Substitutions in a minibinder against a packaged DNA stabilization protein

The target was the packaged DNA stabilization protein of Enterobacteriaceae, possibly a single domain of it.

Target sequence: QYRAESQPDGIIGIGTWRLFIVCFGSSTIEYFSLTGATTVGAALYVAQPSLMVQKGIAGSYCKTPFADSYAFISNPATGAPSVYIIGSGQVSPIASGSIEKILRSYTADELADGVMESLRFDAHELLIIHLPRHVLVYDASSSANGPQWC

Starting binder sequence: SRERLIRRRKEALKRFAASPEYSDDQLFPAFALVPKMLGSDEPDEREQRDLRAVYAAIKSQPEKARRFFQRLAEMPDSATAEEHFAVFREIFGQ

All structures and changes in binding described here were computed, and none was checked by experiment.

The first design carried L33R. Once this substitution was introduced, the binder was predicted to become much weaker than the starting sequence, which served as the reference. Leu33, in the binder's second helix, had only grazed the target's Glu117, Ile128 and His130. With arginine there, the binder could not be placed on the target with any certainty, so there were no new contacts to read. One possible explanation is that a long, charged side chain could not be accommodated against this partly nonpolar surface, even with a glutamate nearby. Leu33 was retained.

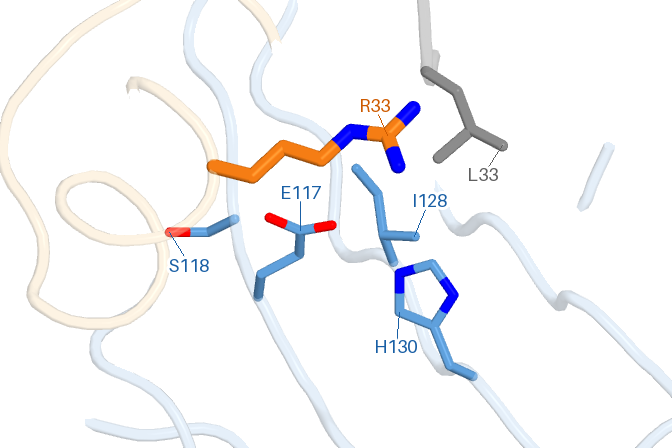
L33R, with the variant laid onto the earlier design's pose near the target's Glu117, Ser118, Ile128 and His130; in the close-ups the old side chain is gray, the new one orange and the target's residues blue. Each close-up shows one of several predicted models, with close polar atoms joined by dashes; the description keeps to bonds found in a majority of the models.

If Q48N was engineered into the binder, the target was predicted to find it a tighter partner. Gln48, in the third helix, had formed a hydrogen bond to the backbone of the target's Asp122. Asparagine, which offers the same amide on a shorter arm, kept that bond and also lay against the target's Phe121. Elsewhere, the binder's Phe28 gained contact with the target's Leu126, while its Ala32 lost contact with Ile128. The shorter side chain may have let the binder settle more comfortably against this part of the target. The Q48N design became the reference.

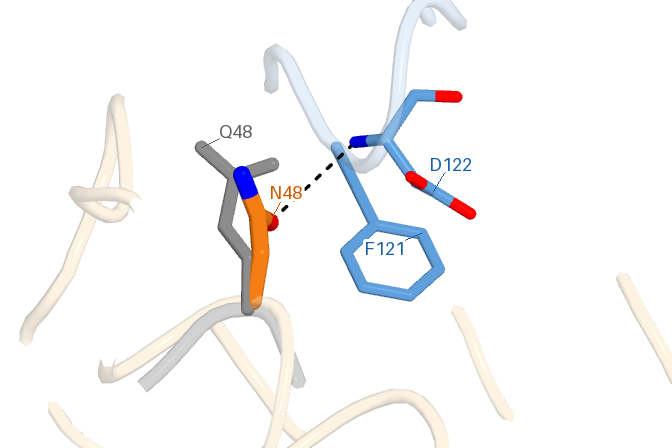
Q48N beside the target's Phe121 and Asp122.

With D25E, the binder was expected to bind about as tightly as the reference. Asp25, in the second helix, had brushed the target's Cys150, and the longer glutamate made no lasting contact with the target. The charge was conserved and the lost contact had been marginal, which probably explains the lack of effect. Asp25 stayed.

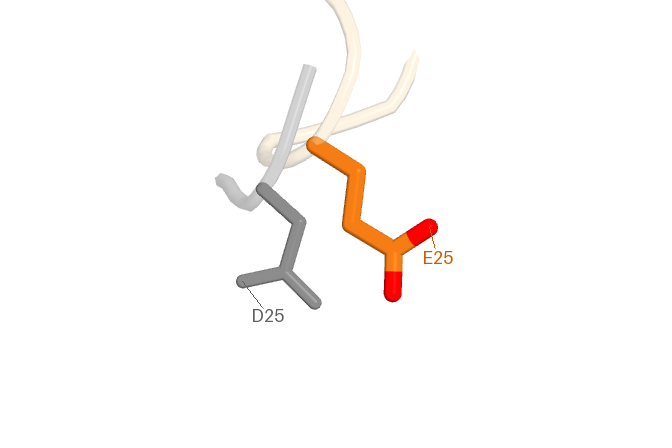
D25E, with no target residue close enough to be drawn.

The sequence containing N48A bound the target with essentially unchanged tightness in the prediction. Alanine removed the hydrogen bond from the binder's Asn48 to the backbone of the target's Asp122 and left only a faint contact with Phe121. This qualifies the reading of Q48N, since neither interaction appeared necessary. An explanation that fits glutamine, asparagine and alanine together is that the position preferred a shorter side chain, whether or not it could form a hydrogen bond. The reference kept Asn48.

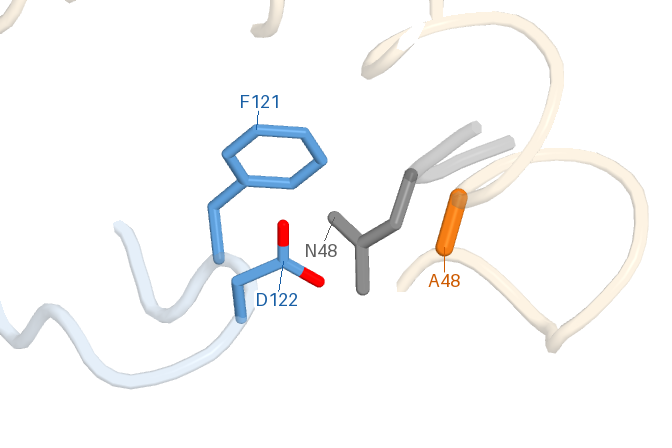
N48A beside the target's Phe121 and Asp122.

Once E42R was introduced, the modelled binder became neither tighter nor weaker. Glu42, in the loop between the second and third helices, had rested against the target's Arg120. Arginine rested there too, and brought its own positive charge close to that of the target residue. Like charges repel, but water can screen them well at an exposed site, which may be why the reversal was tolerated. The substitution was not carried forward.

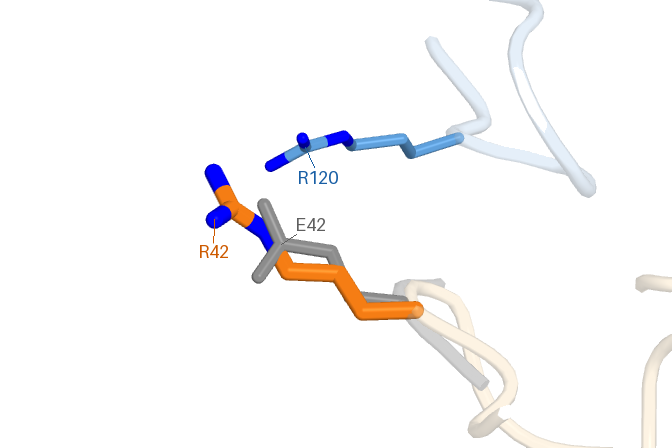
E42R next to the target's Arg120.

When L33M was engineered into the binder, the target was predicted to find it an unchanged partner. The binder's Leu33 had lightly touched the target's Ile128 and His130, and methionine made fuller contact with both. Methionine is flexible and, like leucine, nonpolar, so its acceptance suggests that the trouble with arginine lay in its charge or its greater reach. The fuller contact brought no evident benefit, and Leu33 remained.

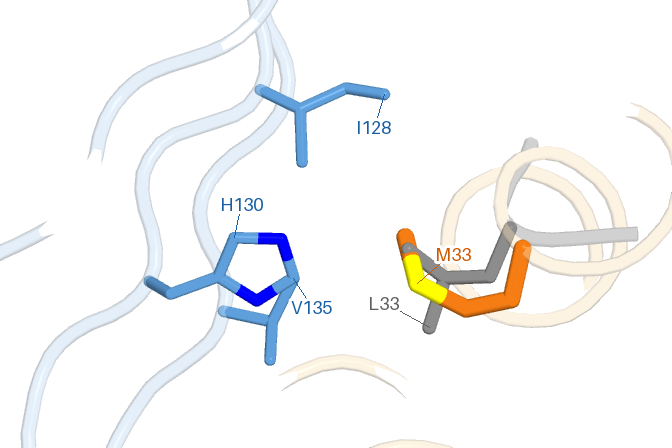
L33M among the target's Ile128, His130 and Val135.

With P43N, the binder was expected to bind less tightly. Pro43, in the same binder loop as Glu42, had skimmed the target's Leu119 and Arg120. Asparagine leaned on Arg120 but no longer reached Leu119, and the binder's Ser1 picked up a contact with the target's Tyr61. These small changes do not clearly account for the loss. Proline restricts the backbone, so it may have held the loop in a shape suited to the target. The reference kept Pro43.

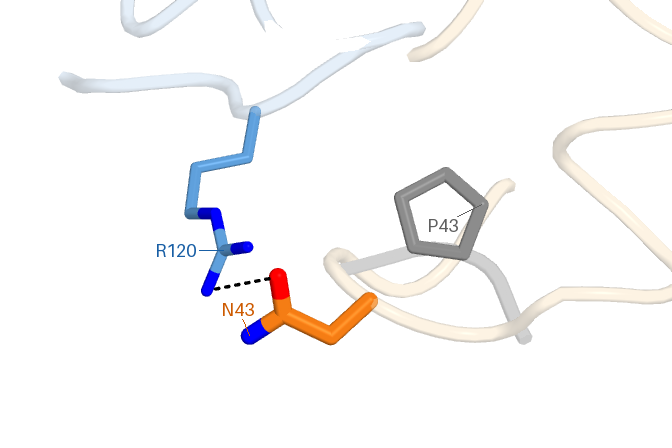
P43N near the target's Arg120, with the old binder laid onto the new pose.

The sequence containing R8F was computed to bind the target with much the same tightness. Arg8, in the first helix, had formed a salt bridge with the target's Asp113 and a hydrogen bond to its backbone, and had lain against His130. Phenylalanine gave up the polar interactions and sat against the target's Val115, His130 and Leu131. The binder's Arg4 meanwhile exchanged its own salt bridge with Asp113 for a hydrogen bond to that residue's backbone. Nonpolar contact may have compensated for the lost polar bonds. Arg8 was left in place.

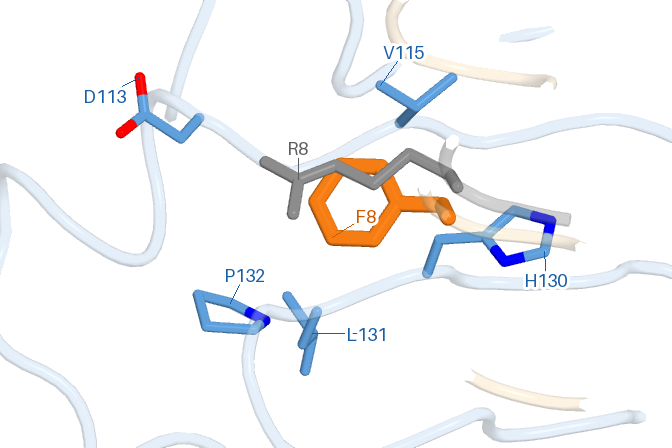
R8F with the target's Asp113, Val115, His130, Leu131 and Pro132.

Once P35A was introduced, the binder was predicted to become much tighter. Pro35, in the second helix, had pressed against the target's Leu119, which alanine only grazed, so the direct contact did not explain the gain. Elsewhere, the binder's Ser1, Ala32 and Leu33 gained contacts with the target's Tyr61, Ile128 and His130, respectively, while its Lys36 lost a salt bridge with Glu117.

The likelier explanation lies in the backbone. Proline lacks the amide hydrogen that a helix uses for hydrogen bonding and tends to distort it, whereas alanine strongly favors helix formation. A more regular second helix may have fitted the target's strands better. The design with Q48N/P35A became the reference.

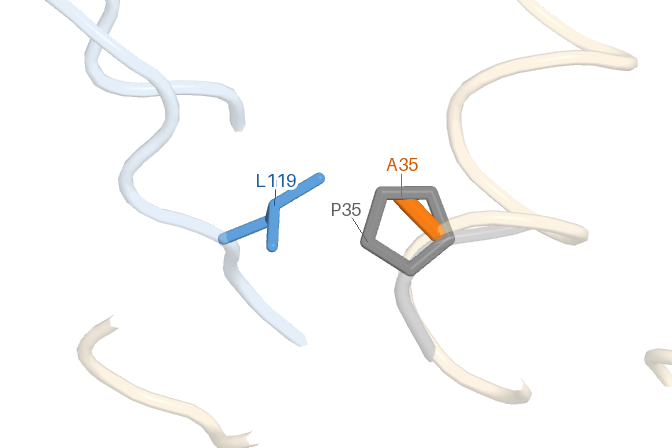
P35A beside the target's Leu119.

If S19E was engineered into this binder, the target was expected to find it an unchanged partner. Position 19 lay in the loop after the first helix, and neither serine nor glutamate maintained contact with the target. The salt bridge between the binder's Lys36 and the target's Glu117 returned without any apparent advantage. The added charge was probably too far from the target to matter, and Ser19 was kept.

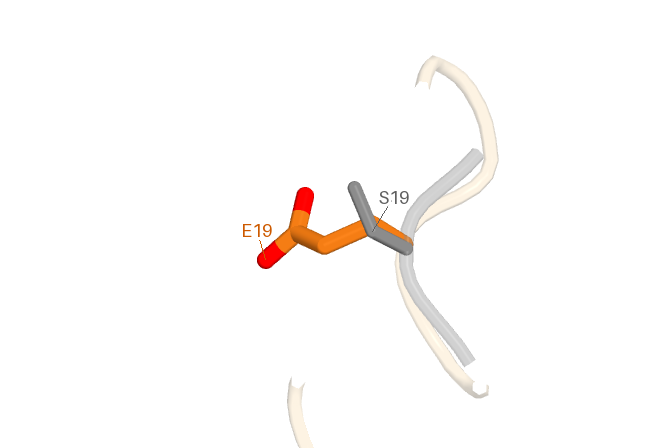
S19E, with no target residue near enough to be shown.

With D25E, now made in the reference containing Ala35, the binder was expected to bind just as tightly. Aspartate and glutamate both made only glancing contact with the target's Cys150. The extra methylene group apparently found nothing useful to reach, and the reference did not change.

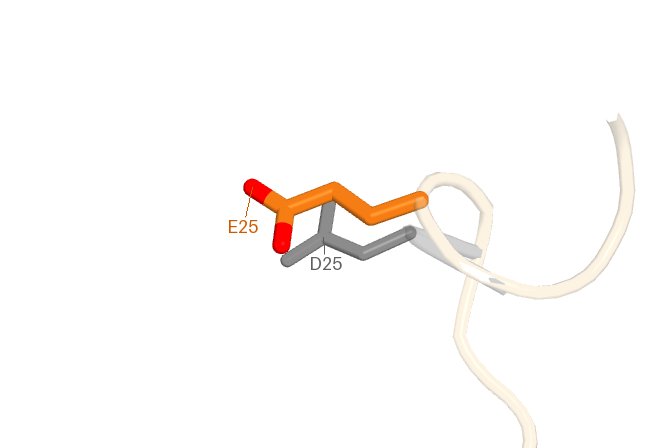
D25E, with no target residue within drawing distance.

The sequence containing P29V bound the target more tightly in the prediction. Pro29, in the second helix, had lain against the target's Val137. Valine kept that contact and extended it to Val135 and Cys150. The binder's Asp25 also came to rest against Cys150, its Phe28 reached the target's His124, and its Lys36 regained the salt bridge with Glu117. In exchange, the binder's Ala32 and Leu33 lost their contacts with the target's Ile128 and His130.

A branched nonpolar side chain suits a patch made of valines and a cysteine, and covering that patch plausibly contributed to the gain. Removing another helical proline may also have helped, and this design could not separate the two effects. The sequence with Q48N/P35A/P29V became the reference.

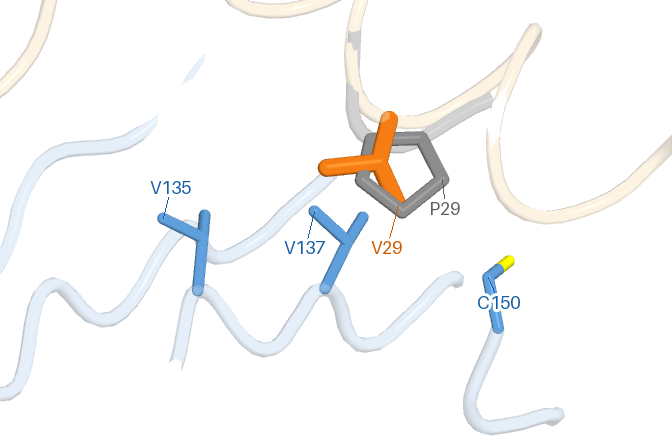
P29V with the target's Val135, Val137 and Cys150.

Once E42D was introduced, the binder was predicted to be neither tighter nor weaker. Aspartate lay against the target's Arg120 as glutamate had. Shortening the side chain while keeping its charge seemed to matter little in this binder loop, and Glu42 was retained.

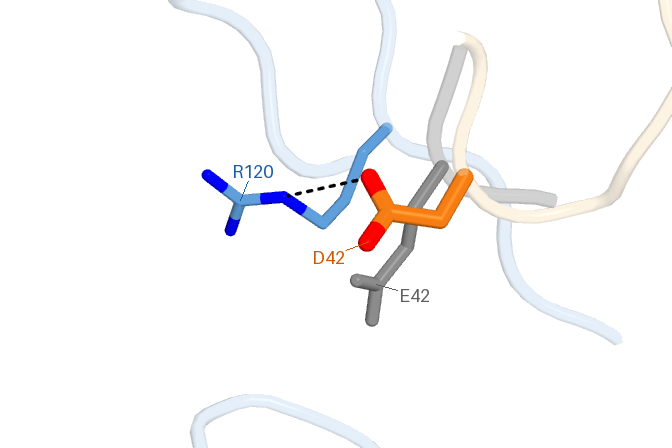
E42D next to the target's Arg120.

When D25E was engineered into the binder containing Val29, the target was again expected to find it an unchanged partner. Asp25 was by then in firmer contact with the target's Cys150, and glutamate preserved that contact, although the binder's Phe28 lost touch with the target's His124. In each background, the two acidic residues had appeared interchangeable. Asp25 stayed.

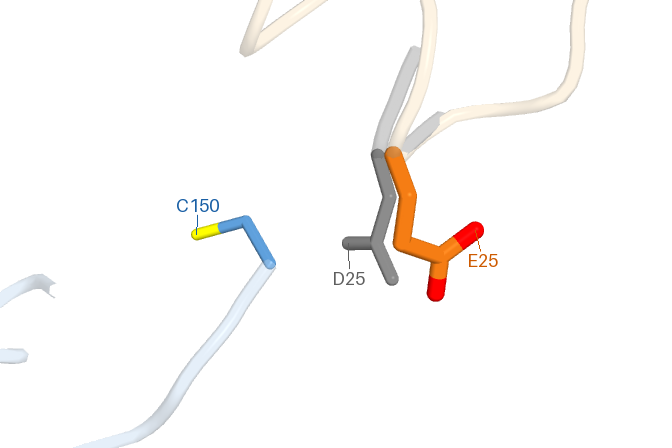
D25E beside the target's Cys150.

With E42A, the binder was expected to bind about as tightly as before. Alanine still touched the target's Arg120 despite having no charge and only a methyl group. This suggests that the contact depended on the part of the residue nearest the backbone, with little contribution from the glutamate's carboxylate. The reference was left as it was.

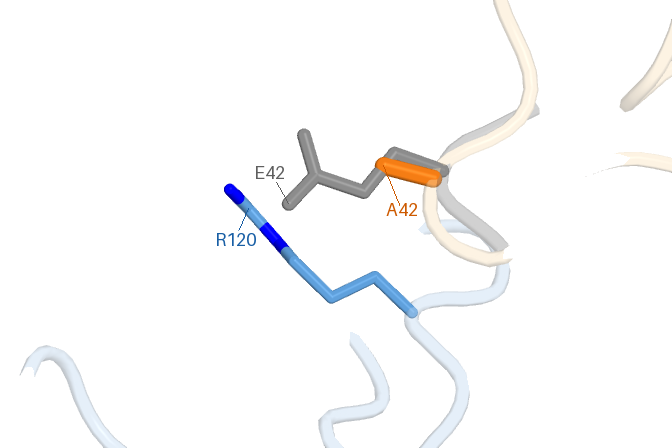
E42A next to the target's Arg120.

The sequence containing E42Y was predicted to bind the target with unchanged tightness. Tyrosine also lay against the target's Arg120, while the binder's Phe28 lost its contact with His124 and its Lys36 lost the salt bridge with Glu117. An aromatic ring can interact favorably with arginine, but no net benefit appeared here. Position 42 had accepted acidic, basic, small and aromatic residues alike, and Glu42 was kept.

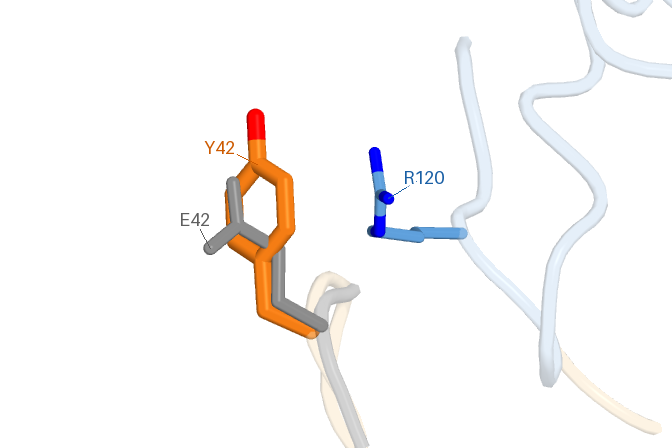
E42Y next to the target's Arg120.

Once L5K was introduced, the modelled binder became neither tighter nor weaker. Leu5, in the first helix, had rested on the target's Val115 and Glu117. Lysine kept only the contact with Glu117 and formed no salt bridge with it, a reminder that neighboring opposite charges do not always pair. The binder's Ala32 regained the target's Ile128, while the contact of Phe28 with His124 and the bridge from Lys36 to Glu117 dropped away. These changes were presumably minor or offsetting, and Leu5 remained.

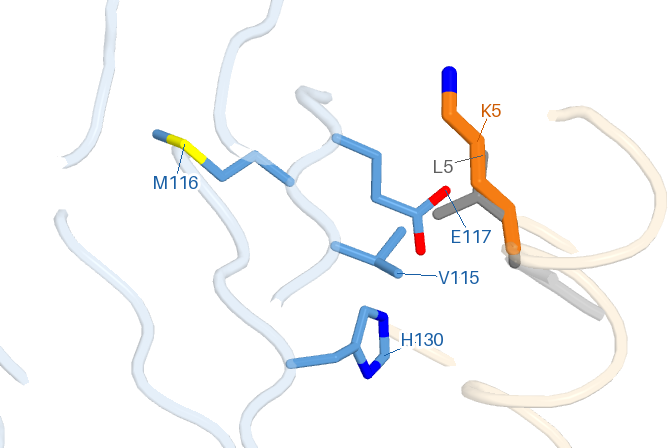
L5K with the target's Val115, Met116, Glu117 and His130.

If R8K was engineered into the binder, the target was predicted to find it an unchanged partner. In this reference, Arg8 formed hydrogen bonds to the backbone of the target's Asp113 and Leu131, made a salt bridge with Asp113 and lay against His130. Lysine kept the positive charge but lost those polar interactions, resting instead on Val115 and His130. Arginine, phenylalanine and lysine all touched His130, so a side chain long enough to cover this surface may have mattered more than any particular bond. Arg8 was retained.

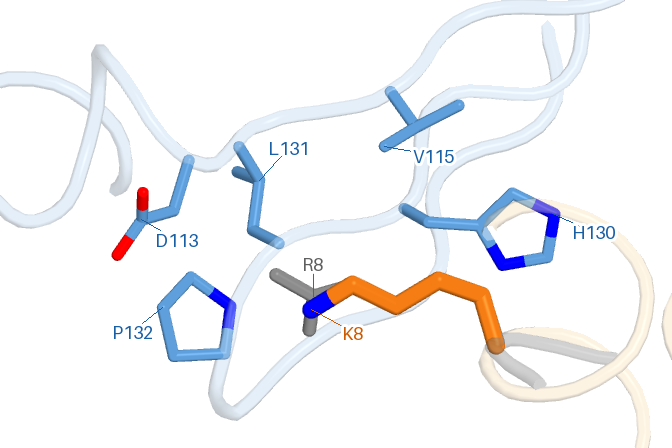
R8K with the target's Asp113, Val115, His130, Leu131 and Pro132.

The best design overall carried P29V/P35A/Q48N. It was predicted to bind much more tightly than the starting binder, and its interface was modelled with confidence.

Final binder sequence: SRERLIRRRKEALKRFAASPEYSDDQLFVAFALVAKMLGSDEPDERENRDLRAVYAAIKSQPEKARRFFQRLAEMPDSATAEEHFAVFREIFGQ

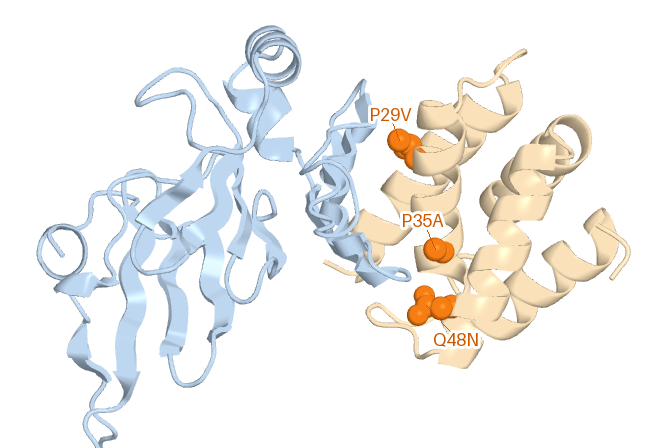
The whole final complex, with the target in pale blue, the binder in pale orange and the side chains that differ from the start as orange spheres.

For this target, the predictions favored a binder whose second helix presented nonpolar side chains to the target's strands and was free of proline at positions 29 and 35. Alanine at binder position 35 gave the largest predicted gain, and valine at 29 covered the target's Val135, Val137 and Cys150. Leucine or methionine suited position 33. From the same helix, Phe28 met the target's His124, Leu126 and Cys150, Phe31 met Phe121, and Lys36 lay across Glu117, Leu119 and Ile128 while forming a hydrogen bond to the backbone of Ser118. These last binder residues were never substituted, so their importance rests on the models alone.

On either side, binder arginines paired with the target's acidic residues: Arg4 and Arg8 with Asp113, Arg9 with Glu117, and Arg52 with Asp122. Of these arginines only Arg8 was varied, and phenylalanine or lysine served about as well. In the third helix, the predictions favored a short side chain, asparagine or alanine, at position 48, near where the binder's Leu51 and Arg52 lay against the target's Phe121. In the preceding loop, the binder's Asp41 formed a backbone hydrogen bond with the target's Arg120, and proline was preferred to asparagine at position 43.

The substitutions to avoid were arginine at binder position 33 and, less severely, asparagine at 43, while those tried at positions 5, 19, 25 and 42 made little predicted difference. Proline had to be judged by its setting, since the predictions favored replacing it in the second helix and keeping it in the loop.